# Substitutions in a minibinder against mitogen-activated protein kinase-binding protein 1

The surface covered by this 63-residue minibinder lay on isoform 5 of mitogen-activated protein kinase-binding protein 1. It combined an exposed strand edge, with hydrophobic side chains alongside, and a helical face of isoleucines and leucines bordered by basic residues. All structures and binding effects here were computed rather than measured, and may be mistaken.

Target sequence: MAVEGSTITSRIKNLLRSPSIKLRRSKAGNRREDLSSKVTLEKVLGITVSGGRGLACDPRSGLVAYPAGCVVVLFNPRKHKQHHILNSSRKTITALAFSPDGKYLVTGESGHMPAVRVWDVAEHSQVAELQEHKYGVACVAFSPSAKYIVSVGYQHDMIVNVWAWKKNIVVASNKVSSRVTAVSFSEDCSYFVTAGNRHIKFWYLDDSKTSKVRC

Starting binder: LTEDERRGIKRYRVRLRDGDRVVILFLKANMRLPESEDELDEEIAENIGLFGFDNPDLEETEL

Co-folded model of the target and the binder:
């Protein structure tokens, strides 16, 4: 008999296009324990965000975080173990950063109406969802006290937002004229810097007017 | 026989491509739990589908 079954790769590709698998993928946010016991994700390698923004390290614990598509990989190199956090929206992760104490991870995502999300690192669960960007989030960072998050949008929505994230409010917002590839707070939290191709800007938080950010 | 084969474990290395970026998944399957080859394929596909990549390059390997 010269007829053989298709290769496992071809069978998997066909299944990924089937309506039944697409329905299961849409339901995977509420995972069932029995499904995970038959086939488990043991390790993920590869970083889907270019440049230095695609890898974060908590120097206190040594824990490493990186995005693989819509999955956040939390890697403990000392224990040689990974944990995997599926992005709540299933959108591709575009930026991530640890809080200075390592308790939290902030992520940005691609697509339309993206959220900036905050994750509890120990519990691997979302603790905040911040939605004021329209066309993807390019950069995120925590302030030194972790009280604030700055997020910067992509092309078509080049907005800088400063969040009091535990209150789920934007305390300051402004537009940028150039593409931003990096953001960082000063150590004393008196300003933050956005940087990119032909772009370096200093943004100062006005303590008397929390809704205002000046360049 | 390898230790994985004695335990009924099979490992898969799946290459996923998103434009120029590549992600490699290492899956572990307990071959004693699926009722059929079709069920095993579906479980593998579900794990891969969580990533939303369109063109997986899958090969069976032992680690």
């Amino acid at each position: 008999m010269a007829v053989e079954g298709s290769t496992i790769t071809s069978r998997i590709k066909n299944l990924l296009r089937s309506p039944s698998i697409k329905l299961r993928r849409s339901k995977a946010g509420n995972r069932r324990e029995d499904l995970s016991s038959k086939v488990t994700l043991e390790k993920v390698l590869g970083i889907t965000v270019s440049g230095g923004r695609g890898l974060a390290c908590d120097p206190r614990s040594g824990l490493v975080a990186y995005p693989a598509g819509c999955v956040v990989v939390l890697f403990n190199p000392r224990k040689h173990k990974q944990h995997h956090i599926l992005n709540s929206s299933r959108k591709t992760i575009t930026a991530l950063a640890f809080s200075p104490d390592g308790k939290y991870l902030v992520t940005g995502e691609s697509g339309h109406m993206p959220a900036v999300r905050v994750w509890d690192v120990a519990e691997h669960s979302q603790v905040a969802e911040l939605q004021e960007h329209k066309y993807g989030v390019a950069c995120v960072a925590f302030s030194p006290s972790a009280k604030y998050i700055v997020s910067v949008g992509y092309q078509h929505d080049m907005i800088v937002n400063v969040w009091a994230w535990k209150k789920n409010i934007v305390v300051a917002s402004n537009k940028v004229s150039s593409r931003v590839t990096a953001v960082s707070f000063s150590e004393d939290c008196s300003y933050f810097v956005t940087a990119g191709n032909r772009h370096i800007k200093f943004w100062y938080l006005d303590d008397s007017k929390t809704s205002k950010v000046r360049c | 026989l390898t230790e994985d084969e004695r335990r009924g474990i099979k490992r898969y290395r799946v290459r996923l491509r998103d434009g120029d970026r590549v992600v490699i998944l290492f899956l572990k399957a307990n071959m004693r739990l699926p009722e059929s080859e079709d069920e095993l394929d579906e479980e593998i596909a579900e794990n891969i589908g969580l990533f939303g990549f369109d063109n997986p390059d899958l090969e069976e390997t032992e680690l």

At the start, the binder's second strand made backbone hydrogen bonds along the target from K38 to L45. Its second helix covered target I12, L15, L16 and V39 and formed salt bridges with target R11, R24 and K38, while its third strand reached target I8 and T9. Each variant was compared with the parent sequence, meaning the best design up to that point.

1. Changing L to V at position 25, in the second strand, was predicted to improve recognition of the target. The leucine had rested against target L41 and V44, whereas the valine only grazed target L41 and K43. Valine's preference for strands may have outweighed the lost packing, and binder N47 also gained a contact with target V39. V25 was carried forward.

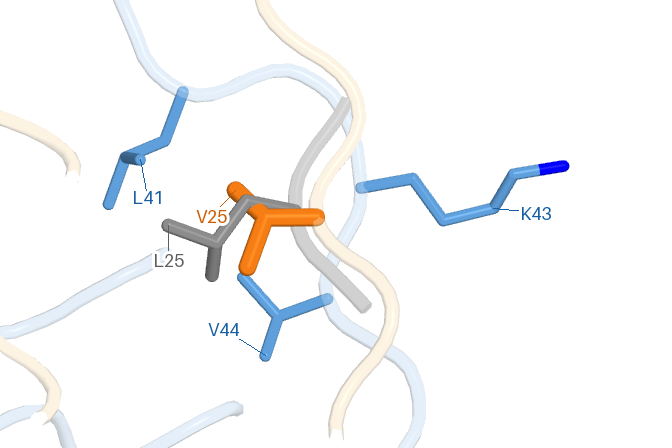
L to V at position 25 beside target L41, K43 and V44, with the old side chain gray, the new one orange and target residues blue. Here and below, any dashes link polar atoms that lie close in one sampled model; a bond that most other predictions lack is treated as absent in the text.

2. Taken alone, E to Y at position 37, in the second helix, gave a variant expected to bind less tightly than the parent sequence. The glutamate had made no lasting contact, and the tyrosine merely brushed target R17. The binder shifted and its L33 and E39 lost hold of target K38, which may explain the cost.

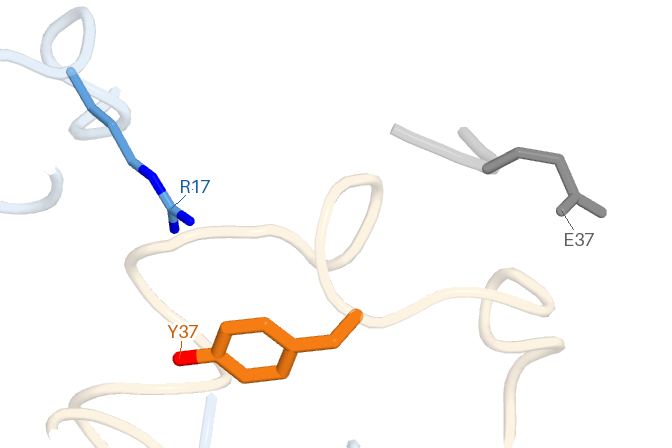
E to Y at position 37 near target R17, with the old binder superposed on the new pose.

3. After E to G at position 39, in the second helix, the binder was predicted to bind more loosely. E39 had lain against target K38 and formed a salt bridge with it, and glycine did neither. Losing the charge pair was the likely cause, though glycine may also have destabilized the helix.

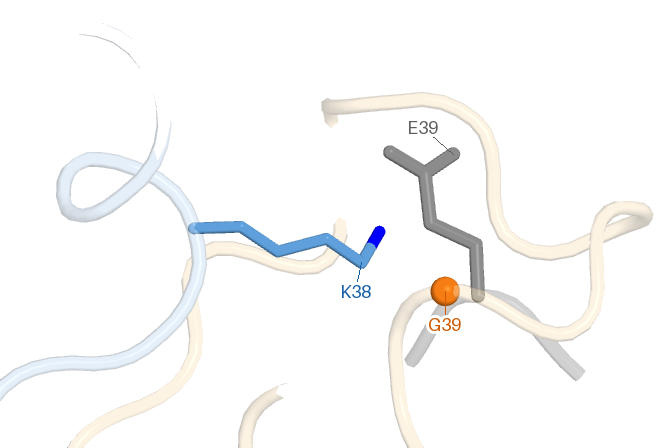
E to G at position 39, with target K38.

4. The next variant combined F to N at position 26, P to Y at position 56 and L to H at position 58, and predicted affinity worsened. N26 kept the strand's backbone bonds to target E42 and K43 but lost the ring's contact with target L45. In the loop, Y56 settled against target L16, while third-strand H58 gave up target I12. Reduced hydrophobic cover was a plausible cause, although no substitution was tested separately.

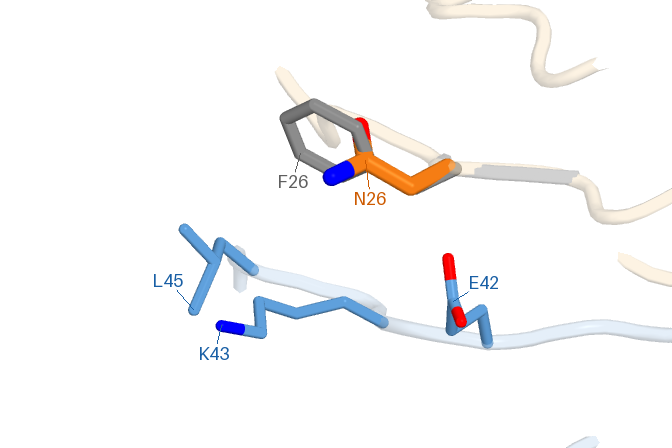
F to N at position 26, with target E42, K43 and L45.

5. With Y to L at position 12, I to E at position 44 and D to Y at position 57, the computed binding outlook was strongly negative. First-strand Y12 had touched target I8, helical I44 had sat against target I12 and V39, and third-strand D57 had lacked a steady partner. The variant could not be placed reliably, so its contacts were unknown. A charge between two hydrophobic side chains would be costly, but the other substitutions may have contributed.

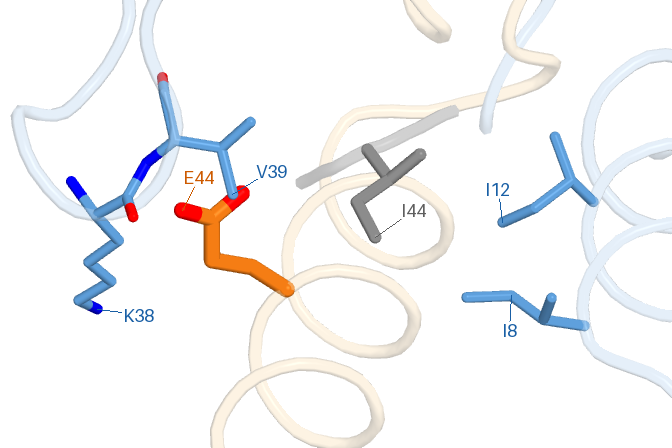
I to E at position 44 among target I8, I12, K38 and V39, with the variant superposed on the earlier pose.

6. For E to A at position 37 with E to V at position 60, predicted binding was higher. Helical position 37 stayed clear of the target before and after. In the third strand, where E60 had made no stable contact, V60 nestled against target I8, T9 and I12 and made a backbone hydrogen bond to target T9. Valine seemed well suited to that largely nonpolar patch, though alanine may also have steadied the helix. Both joined the parent sequence.

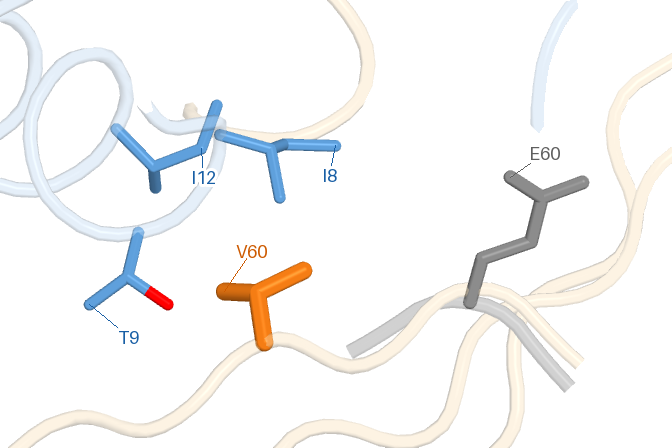
E to V at position 60 beside target I8, T9 and I12, with the old binder superposed on the new pose.

7. Introducing R to Y at position 11 and L to W at position 58 was predicted to impair recognition. Binder R11, in the first strand, had formed a salt bridge with target E42, and L58 had leaned on target I12 and K13. Neither aromatic replacement found a steady contact, and the pose moved. Either loss could have accounted for the decline.

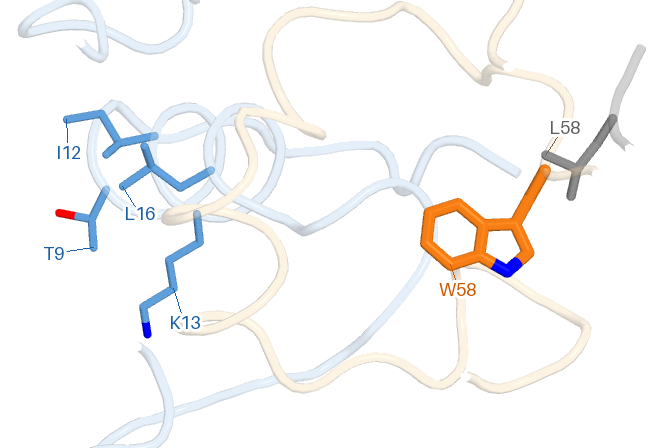
L to W at position 58, with target T9, I12, K13 and L16.

8. Taken together, L to I at position 27 and E to D at position 43 were expected to loosen binding. On the second strand, I27 kept target L41 but lost target V39. In the helix, E43 had hydrogen-bonded to target S36 and lain against target K38 and V39, whereas D43 met target L35 in a shifted pose. Both substitutions preserved chemical character, suggesting that shape and reach mattered here.

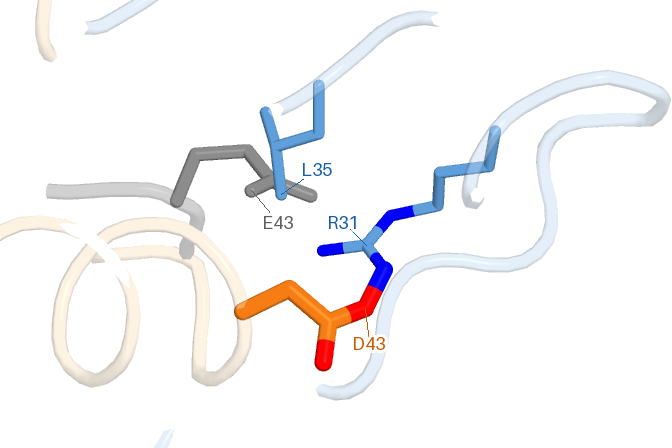
E to D at position 43 with target R31 and L35, the old binder superposed on the new pose.

9. After A to S at position 29, A to V at position 45 and F to P at position 53, modelled binding was much looser. Second-strand S29 skimmed target K38 and V39 as alanine had. Helical position 45 lost target L15, loop position 53 lost its light touch on target R25, and the binder shifted. Valine may have crowded the helix face, or proline may have bent the loop.

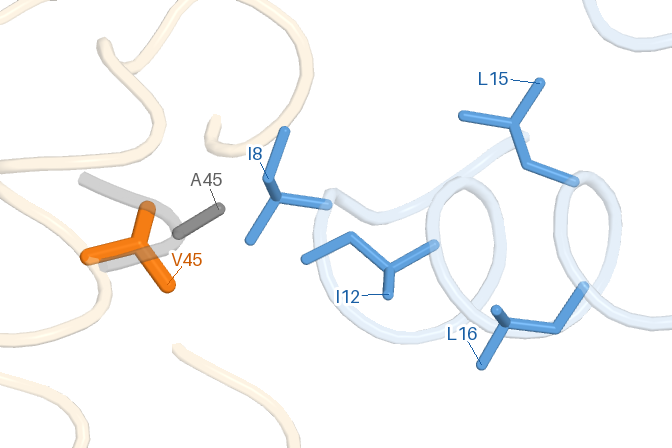
A to V at position 45, with target I8, I12, L15 and L16.

10. V to Q at position 25 came with K to D at position 28, and predicted affinity worsened sharply. On the second strand, V25 had lightly touched target L41, K43 and V44, while K28 had paired with the backbone of target T40 and lain against target E42. No reliable pose emerged. Aspartate might have repelled that glutamate, and glutamine might have suited its mostly hydrophobic surroundings poorly.

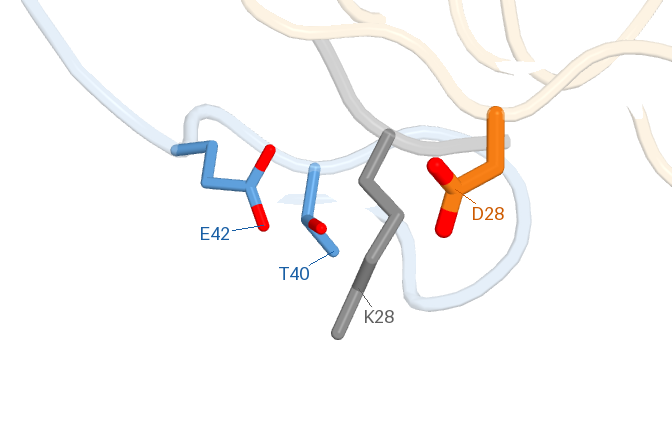
K to D at position 28 near target T40 and E42, with the variant superposed on the earlier pose.

11. For E to D at position 42, in the second helix, the computed outlook was strongly negative. Aspartate kept the contact with target L15 and even added a salt bridge to target R11. However, the pose shifted, separating binder Y12 from target I8 and binder L33 from target K38. The shorter side chain, which is also less favorable in helices, may have formed its new charge pair at the expense of the wider fit.

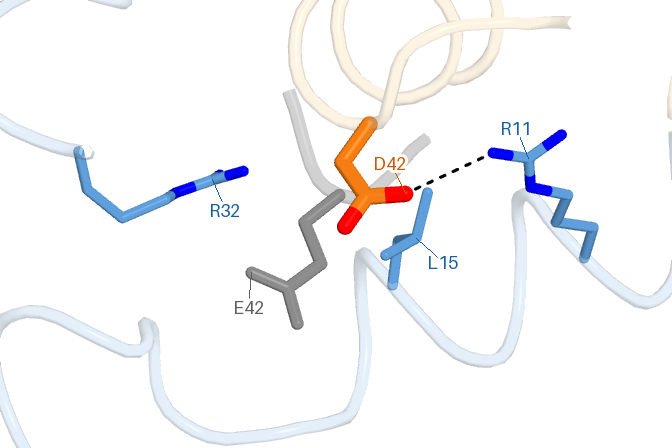
E to D at binder position 42, with target R11, L15 and R32.

12. With N to W at position 30, N to L at position 47 and L to H at position 58, predicted binding was far lower. Second-strand W30 retained the backbone bond to target K38, and H58 kept target I12 and K13 while adding a hydrogen bond to the backbone of target T9. Helical L47 still touched target L41 but lost asparagine's packing and hydrogen bond at target V39. Leaving that backbone group without its partner was one possible cause.

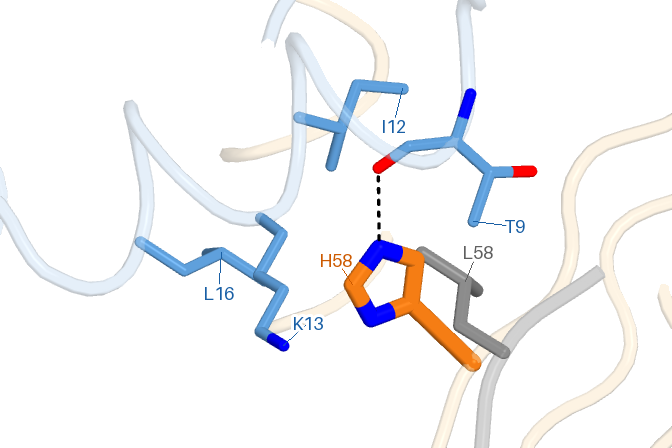
L to H at position 58, with target T9, I12, K13 and L16.

13. Changing E to Y at position 46, in the second helix, was predicted to leave recognition about the same. A salt bridge to target R24 gave way to packing against target R24, R25 and A28. Aromatic rings can lie favorably along arginines, so the exchange may have been roughly even. The parent sequence kept E46.

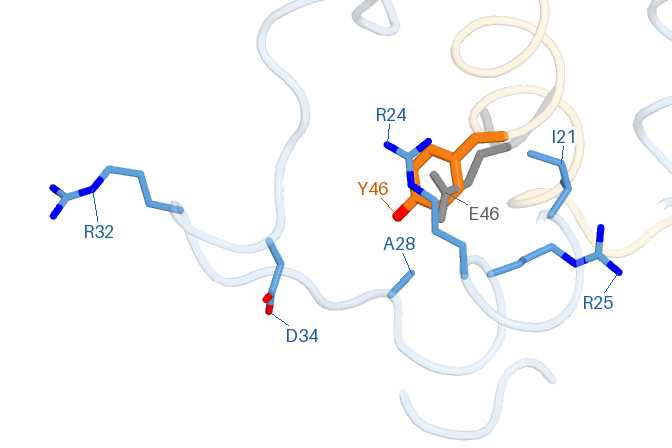
E to Y at position 46, with target I21, R24, R25, A28, R32 and D34.

14. Taken together, R to L at position 11 and R to P at position 21 gave a variant expected to bind far less tightly. L11 lost the salt bridge to target E42. Position 21 went from grazing target T48 to resting on target S50, and in the shifted pose binder L33 and E39 left target K38. Proline lacks an amide hydrogen and may have distorted the second strand, compounding the lost charge pair.

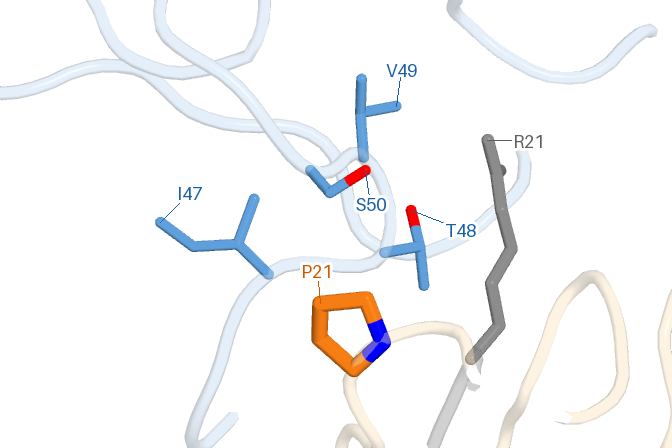
R to P at position 21, with target I47, T48, V49 and S50.

15. After V to I at position 22, K to Y at position 28 and D to A at position 41, modelled binding was looser. Second-strand I22 brushed target L45, G46 and I47 as before, and Y28 kept its backbone bond while lying against target T40 and E42. Helical A41 touched target R11 but lost aspartate's salt bridge to it, along with the contact to target I12. Binder D38 took over that bridge, perhaps without fully compensating.

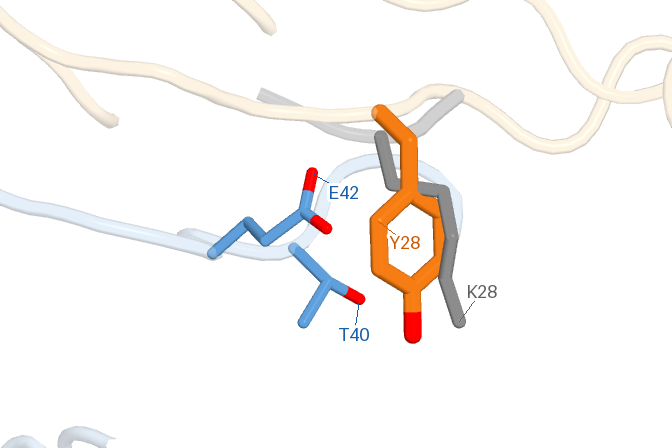
K to Y at position 28, with target T40 and E42.

16. R to K at position 21, P to I at position 34 and L to Q at position 58 came together, and predicted affinity improved. K21 sat more fully against target T48, as did loop residue I34 against target K38, where both predecessors had made only glancing contact. Q58 kept target I12, exchanged target K13 for L16 and hydrogen-bonded to the backbone of target T9. Any of these might have helped, and all three were carried forward.

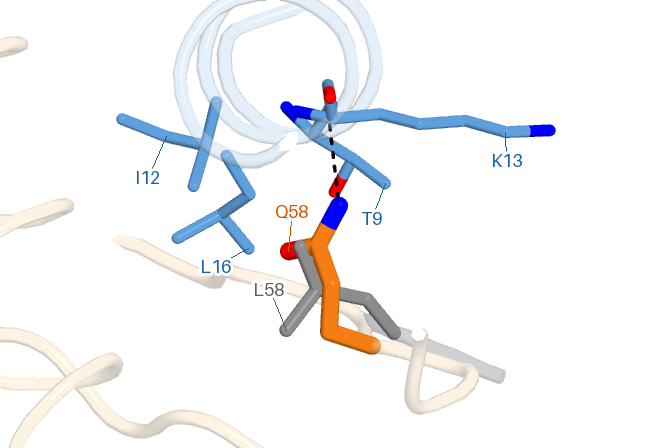
L to Q at position 58, with target T9, I12, K13 and L16.

Variant 16 was the best design overall, with predicted binding far better than at the start. It carried the substituted residues K21, V25, I34, A37, Q58 and V60.

Final binder: LTEDERRGIKRYRVRLRDGDKVVIVFLKANMRLIESADELDEEIAENIGLFGFDNPDQEVTEL

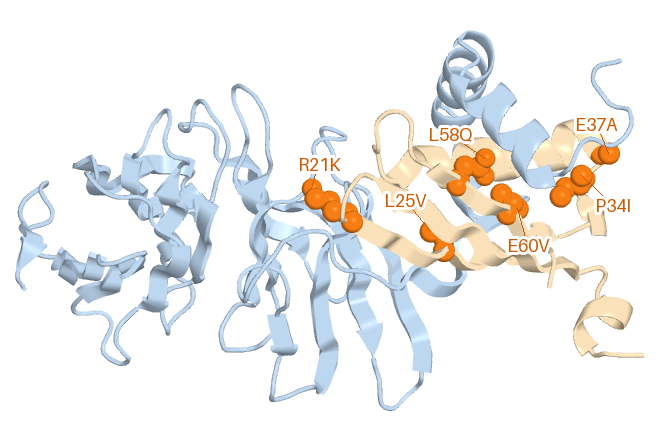
The whole final complex, with the target pale blue, the binder pale orange and side chains that differ from the start as orange spheres.

Along the target's strand edge, the predictions favored backbone pairing through binder positions 24, 26, 28 and 30, with a compact valine at 25 and hydrophobic F26 and L27. Basic side chains at binder positions 11 and 28 suited target E42. In the second helix, the favored designs kept acids at 39, 41 and 42 facing basic target residues, nonpolar I44, A45, I48 and F51 against hydrophobic ones, and N47 bonded to the target backbone. Position 46 accepted glutamate or tyrosine. The best design also placed valine at 60 against target I8 and I12 and a flexible hydrogen-bonding side chain at 58, though neither was tested alone.

The predictions most directly disfavored shortening binder E42, replacing E39 with glycine and putting tyrosine at 37. Less certainly, because they came in combinations, they argued against acids at 28 or 44, aspartate at 43, extra bulk at 45, leucine at 47, proline at 21 or 53, aromatic rings at 58 and removing the charge at 11.